A proline set between a valine and a methionine marks one loop of the target, a CheW-like domain-containing protein from Pseudoalteromonas. A 68-residue minibinder wraps around this loop and reaches across the neighboring strands and helices. Every structure and outcome here is a computer prediction, and none has been tested in the laboratory.

The target sequence: MNESQTDIEHLQQKGELRYLFVKVGHDHFGIPIDSVKEVIELVETTMVPMCTDVIRGVINVRGSVIPVLDLQSRLGLKSTTPYDKYSCIVLYDFYDQSLEESMTLGMLVNSVVSIEFIDLNNLESSPSFGSNIPRHFEWKMAKINNKLTTLLDITKVLNVNEINSSLKHEQEQFFIDYCQR

The starting binder: MKREHAEIERMDIYRSGDLVLVELYEADRPEPWEFPLMTLESFRKQMRFIFRLGGILVIGPILIHEIN

Computed backbone of the complex, before any changes:
């Protein structure tokens, strides 16, 4: 019975490459699901200073204050779709190297589509042309049901320094250290 | 249109046990920005990140209030 145990191990390993597919504007994108904490319905955000097209505000989730990123705006999509009652906020945990800290951020998407297991052998490089989003946000393409779908380079999409380029490292560190006391 | 920083003249932090309320006062804004009530854990983990994302810079005093 050597094949049954090996098949279980291969399935477990393939499960580590799970992606949440979401609709953002008119397009579909893959987000690594292992760091997705949960998906909640769109709720009203609280305004904070410097809310922009990219940062809608903050929400409270069971005592946690979480900033909400508008993913249509972050990806720079030219053709957008209004958010509605089917829209979701994807709560995502990530490590930010510039802050050297694990954070939680909400990504506002037009809808959640599916969860897919991605075979490592089905990953393809992004094409050099025809992209609707900045090239550095594209990690790989995944062939799902004979269709190529973009897998986001989520560390680039959620890069704090790129979202807000007004950083003098030492000035920010002084303020941040003070707030942590 | 887009500011590099939101300069905050005063930050008030009200703490009661594990609950924290934060108010930020900007020049020429009559009402403070008020964050949702949060846990102390969320304050410690998330506020630096939020301030960084929003370009929030506190240039005045930070006042901590213990509420019994």
């Amino acid at each position: 019975m050597n094949e049954s145990q090996t098949d279980i191990e291969h399935l477990q390993q393939k499960g580590e490459l799970r992606y949440l597919f979401v609709k953002v504007g008119h397009d579909h994108f893959g987000i690594p699901i292992d760091s997705v904490k949960e998906v909640i319905e769109l709720v009203e955000t609280t305004m904070v200073p410097m809310c922009t097209d990219v940062i809608r505000g903050v929400i409270n989730v069971r005592g946690s204050v979480i900033p909400v990123l508008d993913l249509q705006s972050r990806l720079g999509l030219k053709s957008t779709t209004p958010y509605d009652k089917y829209s979701c906020i994807v709560l995502y945990d990530f490590y930010d190297q510039s802050l050297e800290e694990s954070m939680t951020l909400g990504m506002l998407v037009n809808s959640v589509v599916s969860i897919e297991f991605i075979d490592l052998n089905n990953l393809e490089s992004s094409p050099s042309f025809g992209s609707n989003i900045p090239r550095h946000f594209e990690w790989k393409m995944a062939k799902i049901n004979n269709k190529l779908t973009t897998l986001l380079d989520i560390t680039k999409v959620l890069n704090v320094n790129e979202i807000n380029s007004s950083l003098k490292h030492e000035q920010e560190q002084f303020f941040i250290d003070y707030c942590q006391r | 249109m887009k500011r590099e920083h939101a300069e905050i003249e005063r930050m008030d932090i009200y703490r009661s046990g594990d609950l924290v309320l934060v108010e930020l006062y900007e020049a020429d804004r009559p009402e403070p920005w008020e964050f949702p009530l949060m846990t102390l854990e969320s304050f410690r983990k998330q506020m630096r990140f939020i301030f960084r994302l929003g370009g929030i810079l506190v240039i005045g005093p930070i006042l901590i209030h213990e509420i019994n």

At the start, the binder's W33 lies against the target's P49, and a binder loop follows the target's N60 and G63. The binder's helix then lays F49, I50 and L53 over a hydrophobic patch around the target's P67. Each round makes its swaps in the best design so far and is compared with that design.

Q: What happens with W33F, in a binder loop, together with V58L, in a strand?

A: The pair ranks far worse. W33 rests against the target's M47, V48 and P49, while the binder's V58 has no consistent partner. Phenylalanine's smaller ring may cover that loop less well, but the variant cannot be placed reliably, and neither swap can be singled out.

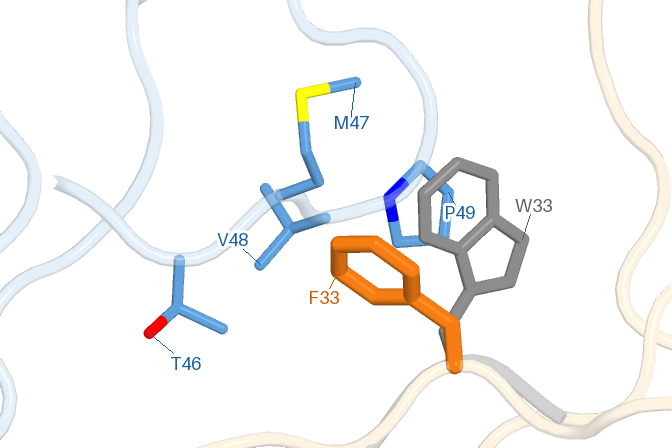
W33F near the target's T46, M47, V48 and P49, with the variant laid onto the earlier pose, the old side chain gray, the new one orange and target residues blue. These views use one predicted model apiece and draw its polar contacts as dashes; the text counts only contacts that most of the models share.

Q: How does R52S, in the binder's helix, fare?

A: It is predicted to destabilize the complex severely. The arginine stretches along the target's L99, V160, L167 and E172 and hydrogen bonds to N161. Serine is much shorter and less suited to a helix, but with no trustworthy pose for the variant, the cause stays open.

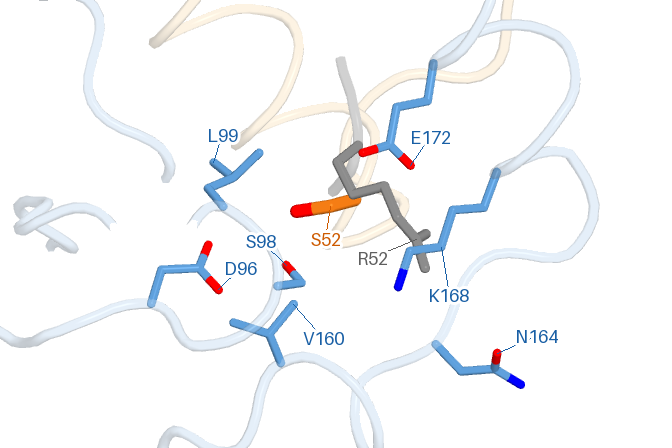
R52S with the target's L99, V160, N164 and E172.

Q: What comes of combining E4P, near the binder's N-terminus, with Q46K in its helix?

A: This is expected to hurt badly. The backbone of E4 hydrogen bonds to the target's S166, and Q46 bonds to the target's backbone at V65 and T104. Proline has no backbone NH, and lysine cannot both donate and accept hydrogen bonds as glutamine does. Either could matter, and the variant's position is too uncertain to say which.

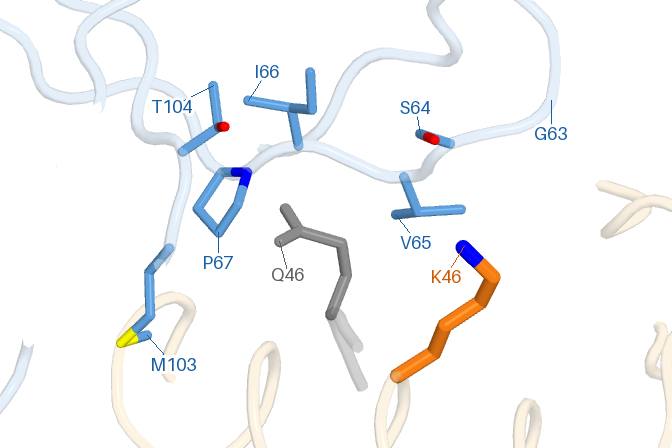
Q46K with the target's V65, P67, M103 and T104.

Q: What about E34K in a loop plus L53R in the helix?

A: The design ranks worse. Position 34 only grazes the target's T46, with either charge. L53 nestles among the target's I55, P67, V160 and I163, whereas R53 turns toward D96 and E162, forming salt bridges, and hydrogen bonds to N159 and V160. These polar contacts probably fail to repay the lost hydrophobic fit, though the arginine is not tested alone.

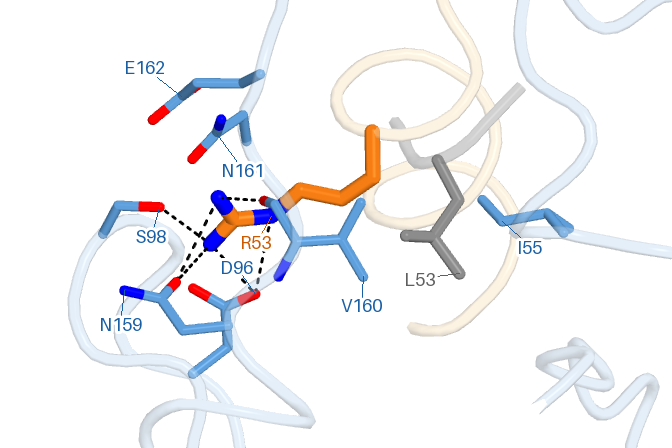
L53R with the target's I55, D96, N159, V160 and E162.

Q: Where does Q46V in the helix, paired with I62L in a strand, leave the design?

A: The pair is predicted to destabilize the complex. Valine still touches the target's V65, but its side chain cannot hydrogen bond to the backbone there or at T104. The binder's L37 and T39 also lose their backbone bonds to the target, while L62 picks up the target's F174. The missing hydrogen bonds are a plausible cause, although the two swaps cannot be separated.

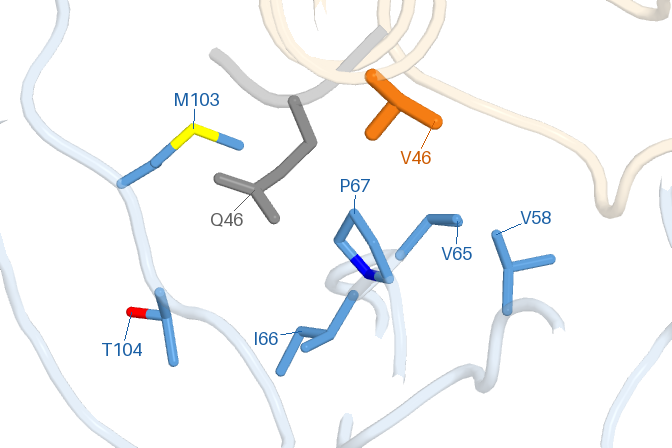
Q46V with the target's V65, P67 and T104.

Q: What is the effect of E4D, in the binder's N-terminal loop?

A: The ranking is about the same, and the starting design stays. Aspartate gives up glutamate's packing against the target's S166 but retains the backbone hydrogen bond. That bond does not require a long side chain, which may explain the tolerance.

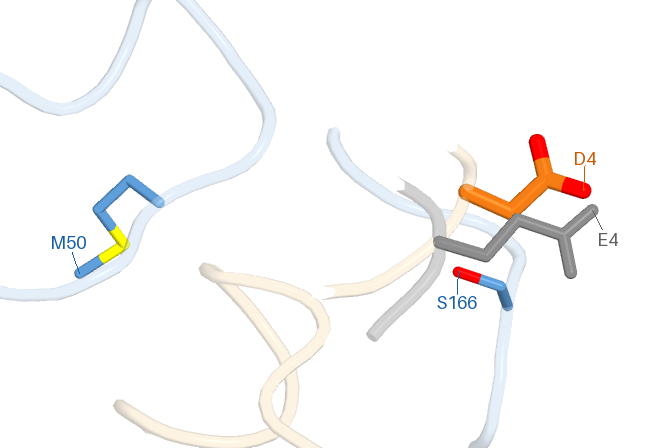
E4D with the target's M50 and S166.

Q: How does R52A in the helix turn out?

A: It is expected neither to help nor to hurt much, and is not kept. Of the arginine's partners on the target, alanine reaches only L167, while the binder's R48 gains a salt bridge to the target's E172. Losing arginine's reach therefore cannot by itself explain the serine result. Alanine's stronger preference for a helix may be the difference.

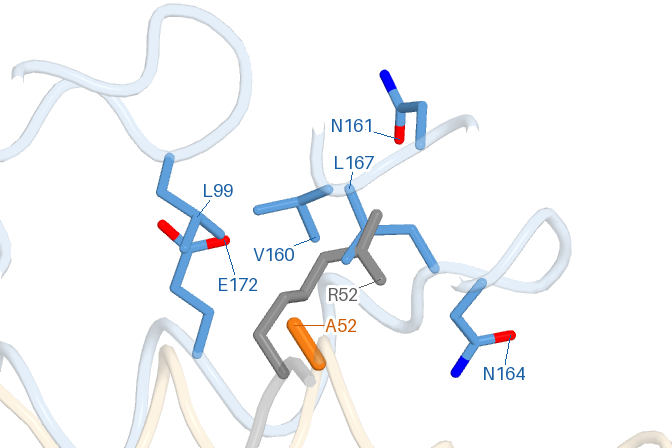
R52A with the target's V160, N161, L167 and E172.

Q: What does G54F, at the end of the binder's helix, do?

A: It ranks better and becomes the best design so far. Glycine only skims the target's P49, M50 and N164. Phenylalanine settles among the target's V48, M50, I55, G57, V58 and P67, and a backbone hydrogen bond forms with C51. The ring appears to fill a hydrophobic hollow that glycine leaves empty, extending the patch already covered by the binder's I50 and L53.

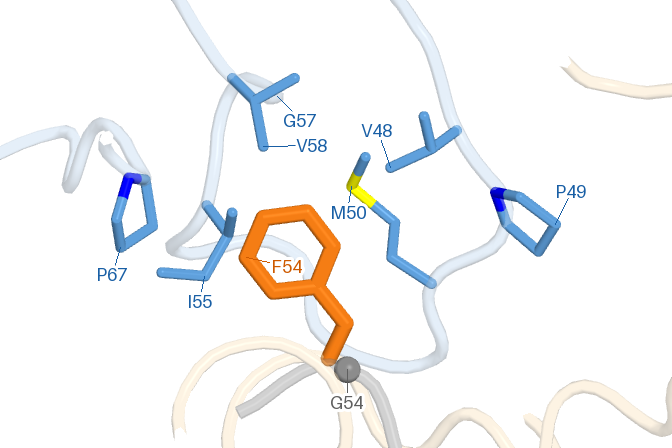
G54F with the target's V48, M50, I55, V58 and P67.

Q: What follows from H5R and M38E, both in binder loops?

A: Together they are predicted to stabilize the complex, and both are carried forward alongside F54. Position 5 stays at the fringe, brushing the target's M50 and S166 instead of C51 and S166. E38 lies against the target's V65, as methionine does. The binder's P36 now reaches V65 too, and its R52 leaves the target's L99. These small shifts do not clearly explain the gain or assign it to either swap.

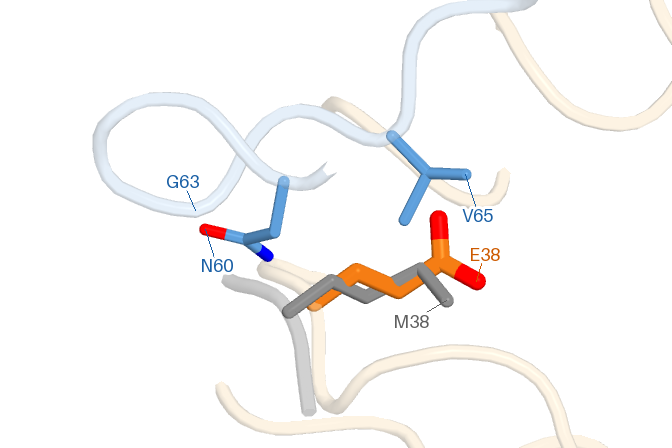
M38E with the target's N60, G63 and V65.

Q: How does the design respond to T39N, in the loop just before its helix?

A: It ranks far worse. T39 fits against the target's G63 and hydrogen bonds to its backbone through both main chain and side chain. Asparagine makes neither bond and is left in faint contact, while the neighboring binder residues shift. Threonine's short reach probably places its hydroxyl where this turn needs it, a geometry that another polar group need not match.

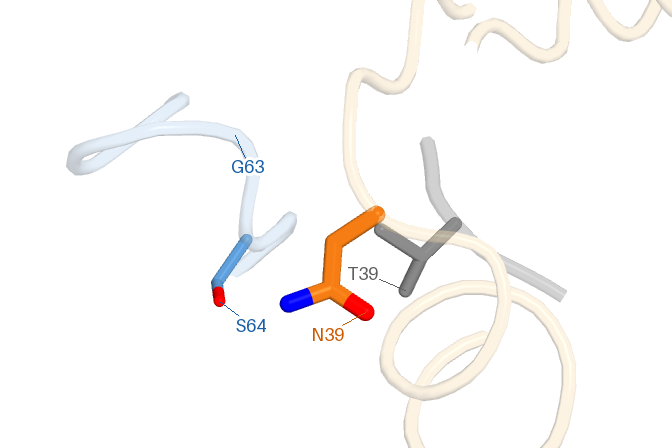
T39N with the target's G63 and S64.

Q: What results from I56F and L57M, neighbors in a binder strand?

A: The combination is expected to hurt substantially. I56 touches the target's P49 and makes a backbone hydrogen bond to Q171, against which L57 also rests. F56 retains P49 and adds the target's V48 but loses that bond, and M57 moves to the target's H169. Letting go of Q171 may be costly, though either swap could be responsible.

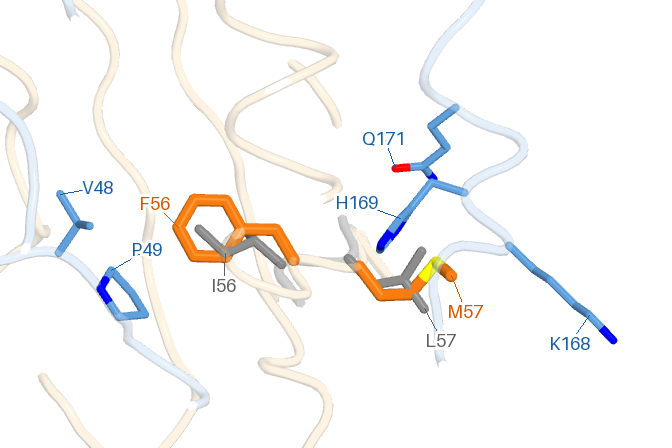
I56F and L57M with the target's V48, P49, H169 and Q171.

Q: What is the outcome of P36Y, in a binder loop?

A: A large destabilization of the complex is predicted. Proline sits snugly among the target's T46, V58, N60 and V65, whereas tyrosine makes only glancing contact with G63 and V65. The binder's L37 also loses its backbone bond to the target's N60. The compact, rigid proline likely both fits this spot and shapes the loop for hydrogen bonding.

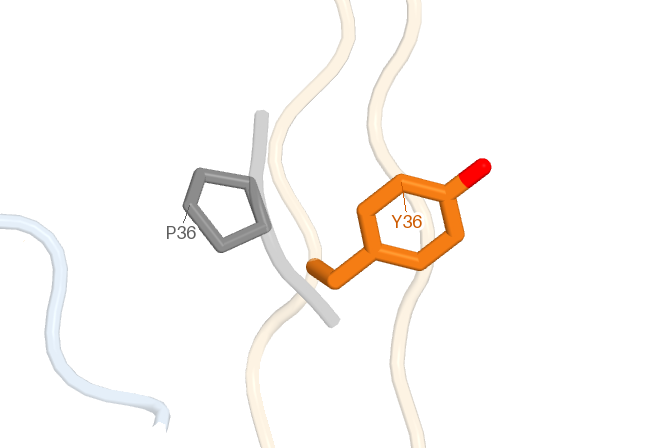
P36Y, with the old binder laid onto the new pose.

Q: What does R48W in the helix bring?

A: The rank hardly moves, so arginine stays. R48 forms a salt bridge with the target's E101 and leans on F175. Tryptophan keeps F175 and spreads over the target's L99, Q171 and E172, but the bridge goes, as does the one between the binder's R52 and the target's E172. Added packing may roughly offset the lost charge pairs.

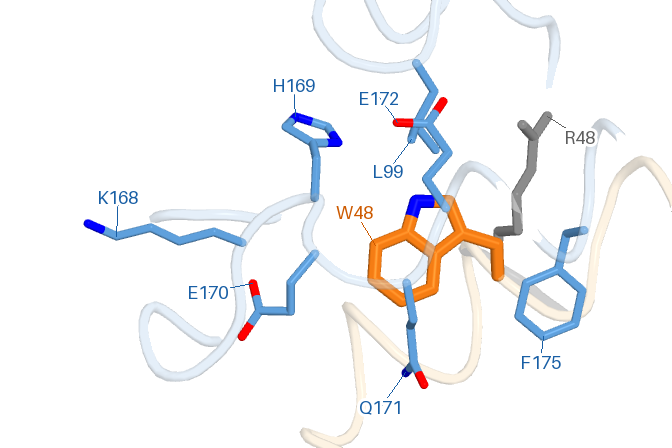
R48W with the target's L99, Q171, E172 and F175.

Q: How does E66K, in a strand near the binder's C-terminus, compare?

A: It ranks far worse. Neither side chain has a lasting contact with the target, so direct contacts do not explain the drop. Farther away, the binder's P36 loses the target's N60 and V65, and its Q46 no longer lies against V65. Reversing the charge might disturb the binder itself or repel the target's nearby R181, but both ideas are conjecture.

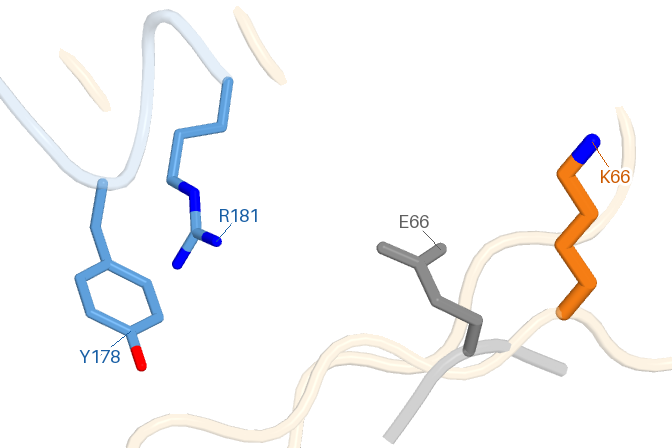
E66K with the target's Y178 and R181.

Q: What happens when L57F is made in the binder strand?

A: The complex is predicted to be about as stable as before, and leucine stays. The side chain trades the target's Q171 for K168, and the binder's V58 loses its backbone bond to Q171. This position seems able to change partners at little cost, which cautions against blaming L57M alone for the earlier drop.

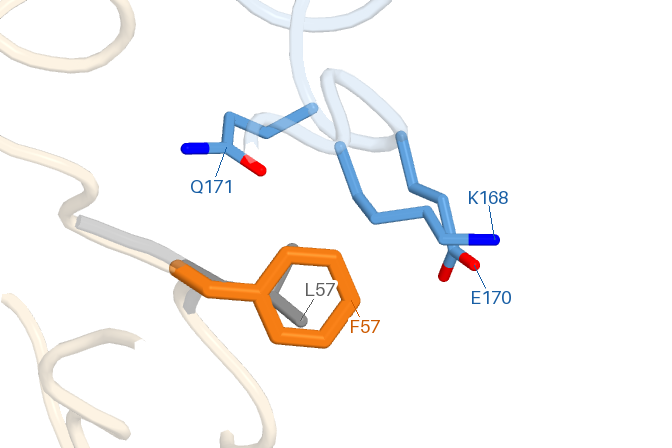
L57F with the target's K168, E170 and Q171.

Q: What about R44F in the helix?

A: No real change is expected, and the swap is not adopted. Arginine touches the target's C179, and phenylalanine adds Y178. Elsewhere, the binder's M11 leaves the target's F175, and the binder's bonds from R52 to E172 and from V58 to Q171 disappear. The gain and the losses may simply cancel.

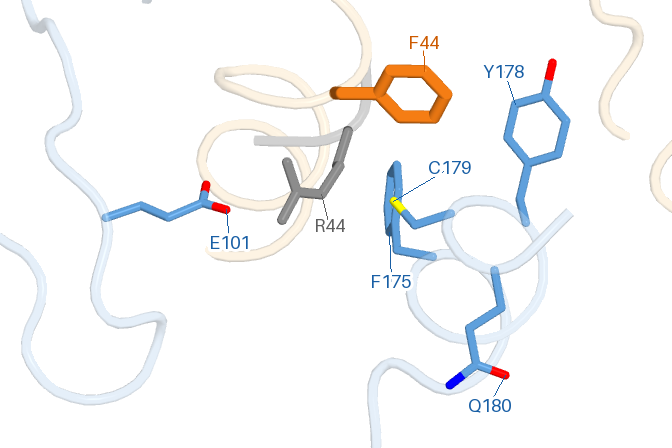
R44F with the target's F175, Y178 and C179.

Q: How does F43L, early in the binder's helix, fare?

A: Leucine ranks worse. It meets the same target residues as phenylalanine, F175, Y178 and C179, although the binder's M47 shifts from the target's F175 to V65. Having the same partners need not mean an equal fit, and a broad ring probably covers this aromatic surface better than a smaller, branched chain.

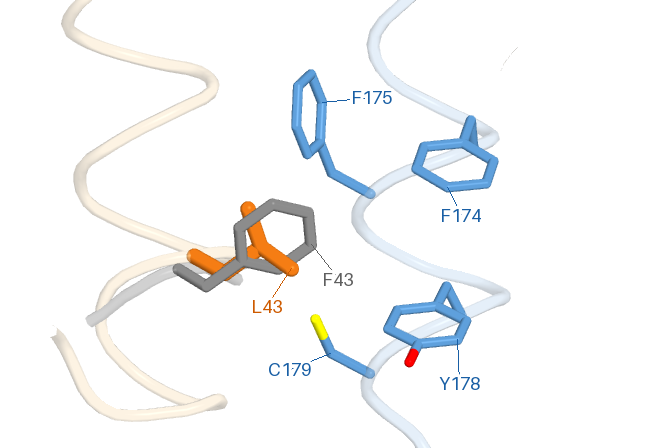
F43L with the target's F175, Y178 and C179.

Q: And what does F43P do at the same position?

A: Proline is expected to hurt a great deal. It holds none of phenylalanine's contacts with the target's F175, Y178 and C179, and the binder's P36 comes away from the target's T46, V58 and N60. As with leucine, the ring's coverage is lost, and proline may also distort the helix and the loop leading into it.

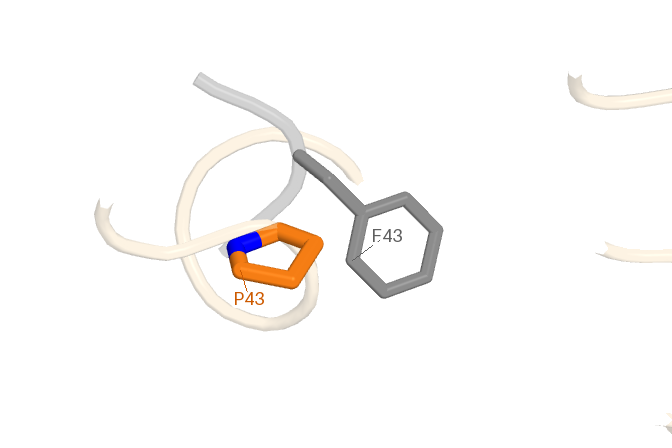
F43P, with the old binder laid onto the new pose.

The best design overall carries G54F, H5R and M38E. It ranks far better than the start, and its interface is predicted with confidence.

Its sequence: MKRERAEIERMDIYRSGDLVLVELYEADRPEPWEFPLETLESFRKQMRFIFRLFGILVIGPILIHEIN

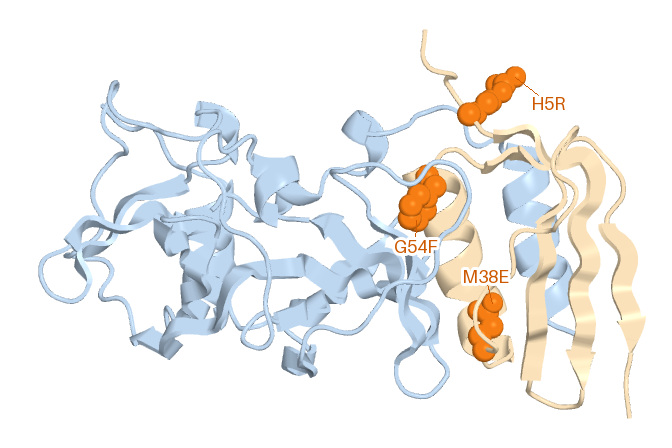
The whole final complex, with the target pale blue, the binder pale orange and the side chains that differ from the start shown as orange spheres.

For this target, the predictions favor a binder helix that covers the hydrophobic patch around the target's P67 with F49, I50 and L53, and fills the adjoining hollow with an aromatic ring at 54. Of these, only F54 is supported by a swap made alone. They also favor a ring at binder position 43, against the target's F175, Y178 and C179. In the binder loop, they favor a compact proline at 36 and a threonine at 39 that hydrogen bonds to the target's G63. The binder's W33, Q46 and I56 look worth keeping, as do R5 and E38, though that evidence comes from paired swaps.

Binder positions 4, 44, 48 and 57 each tolerate an alternative, and 52 accepts alanine but not serine. The predictions argue against tyrosine at 36, asparagine at 39, leucine or proline at 43 and, less certainly, a charge at 53. They also disfavor lysine at 66, even though that position makes no regular contact with the target.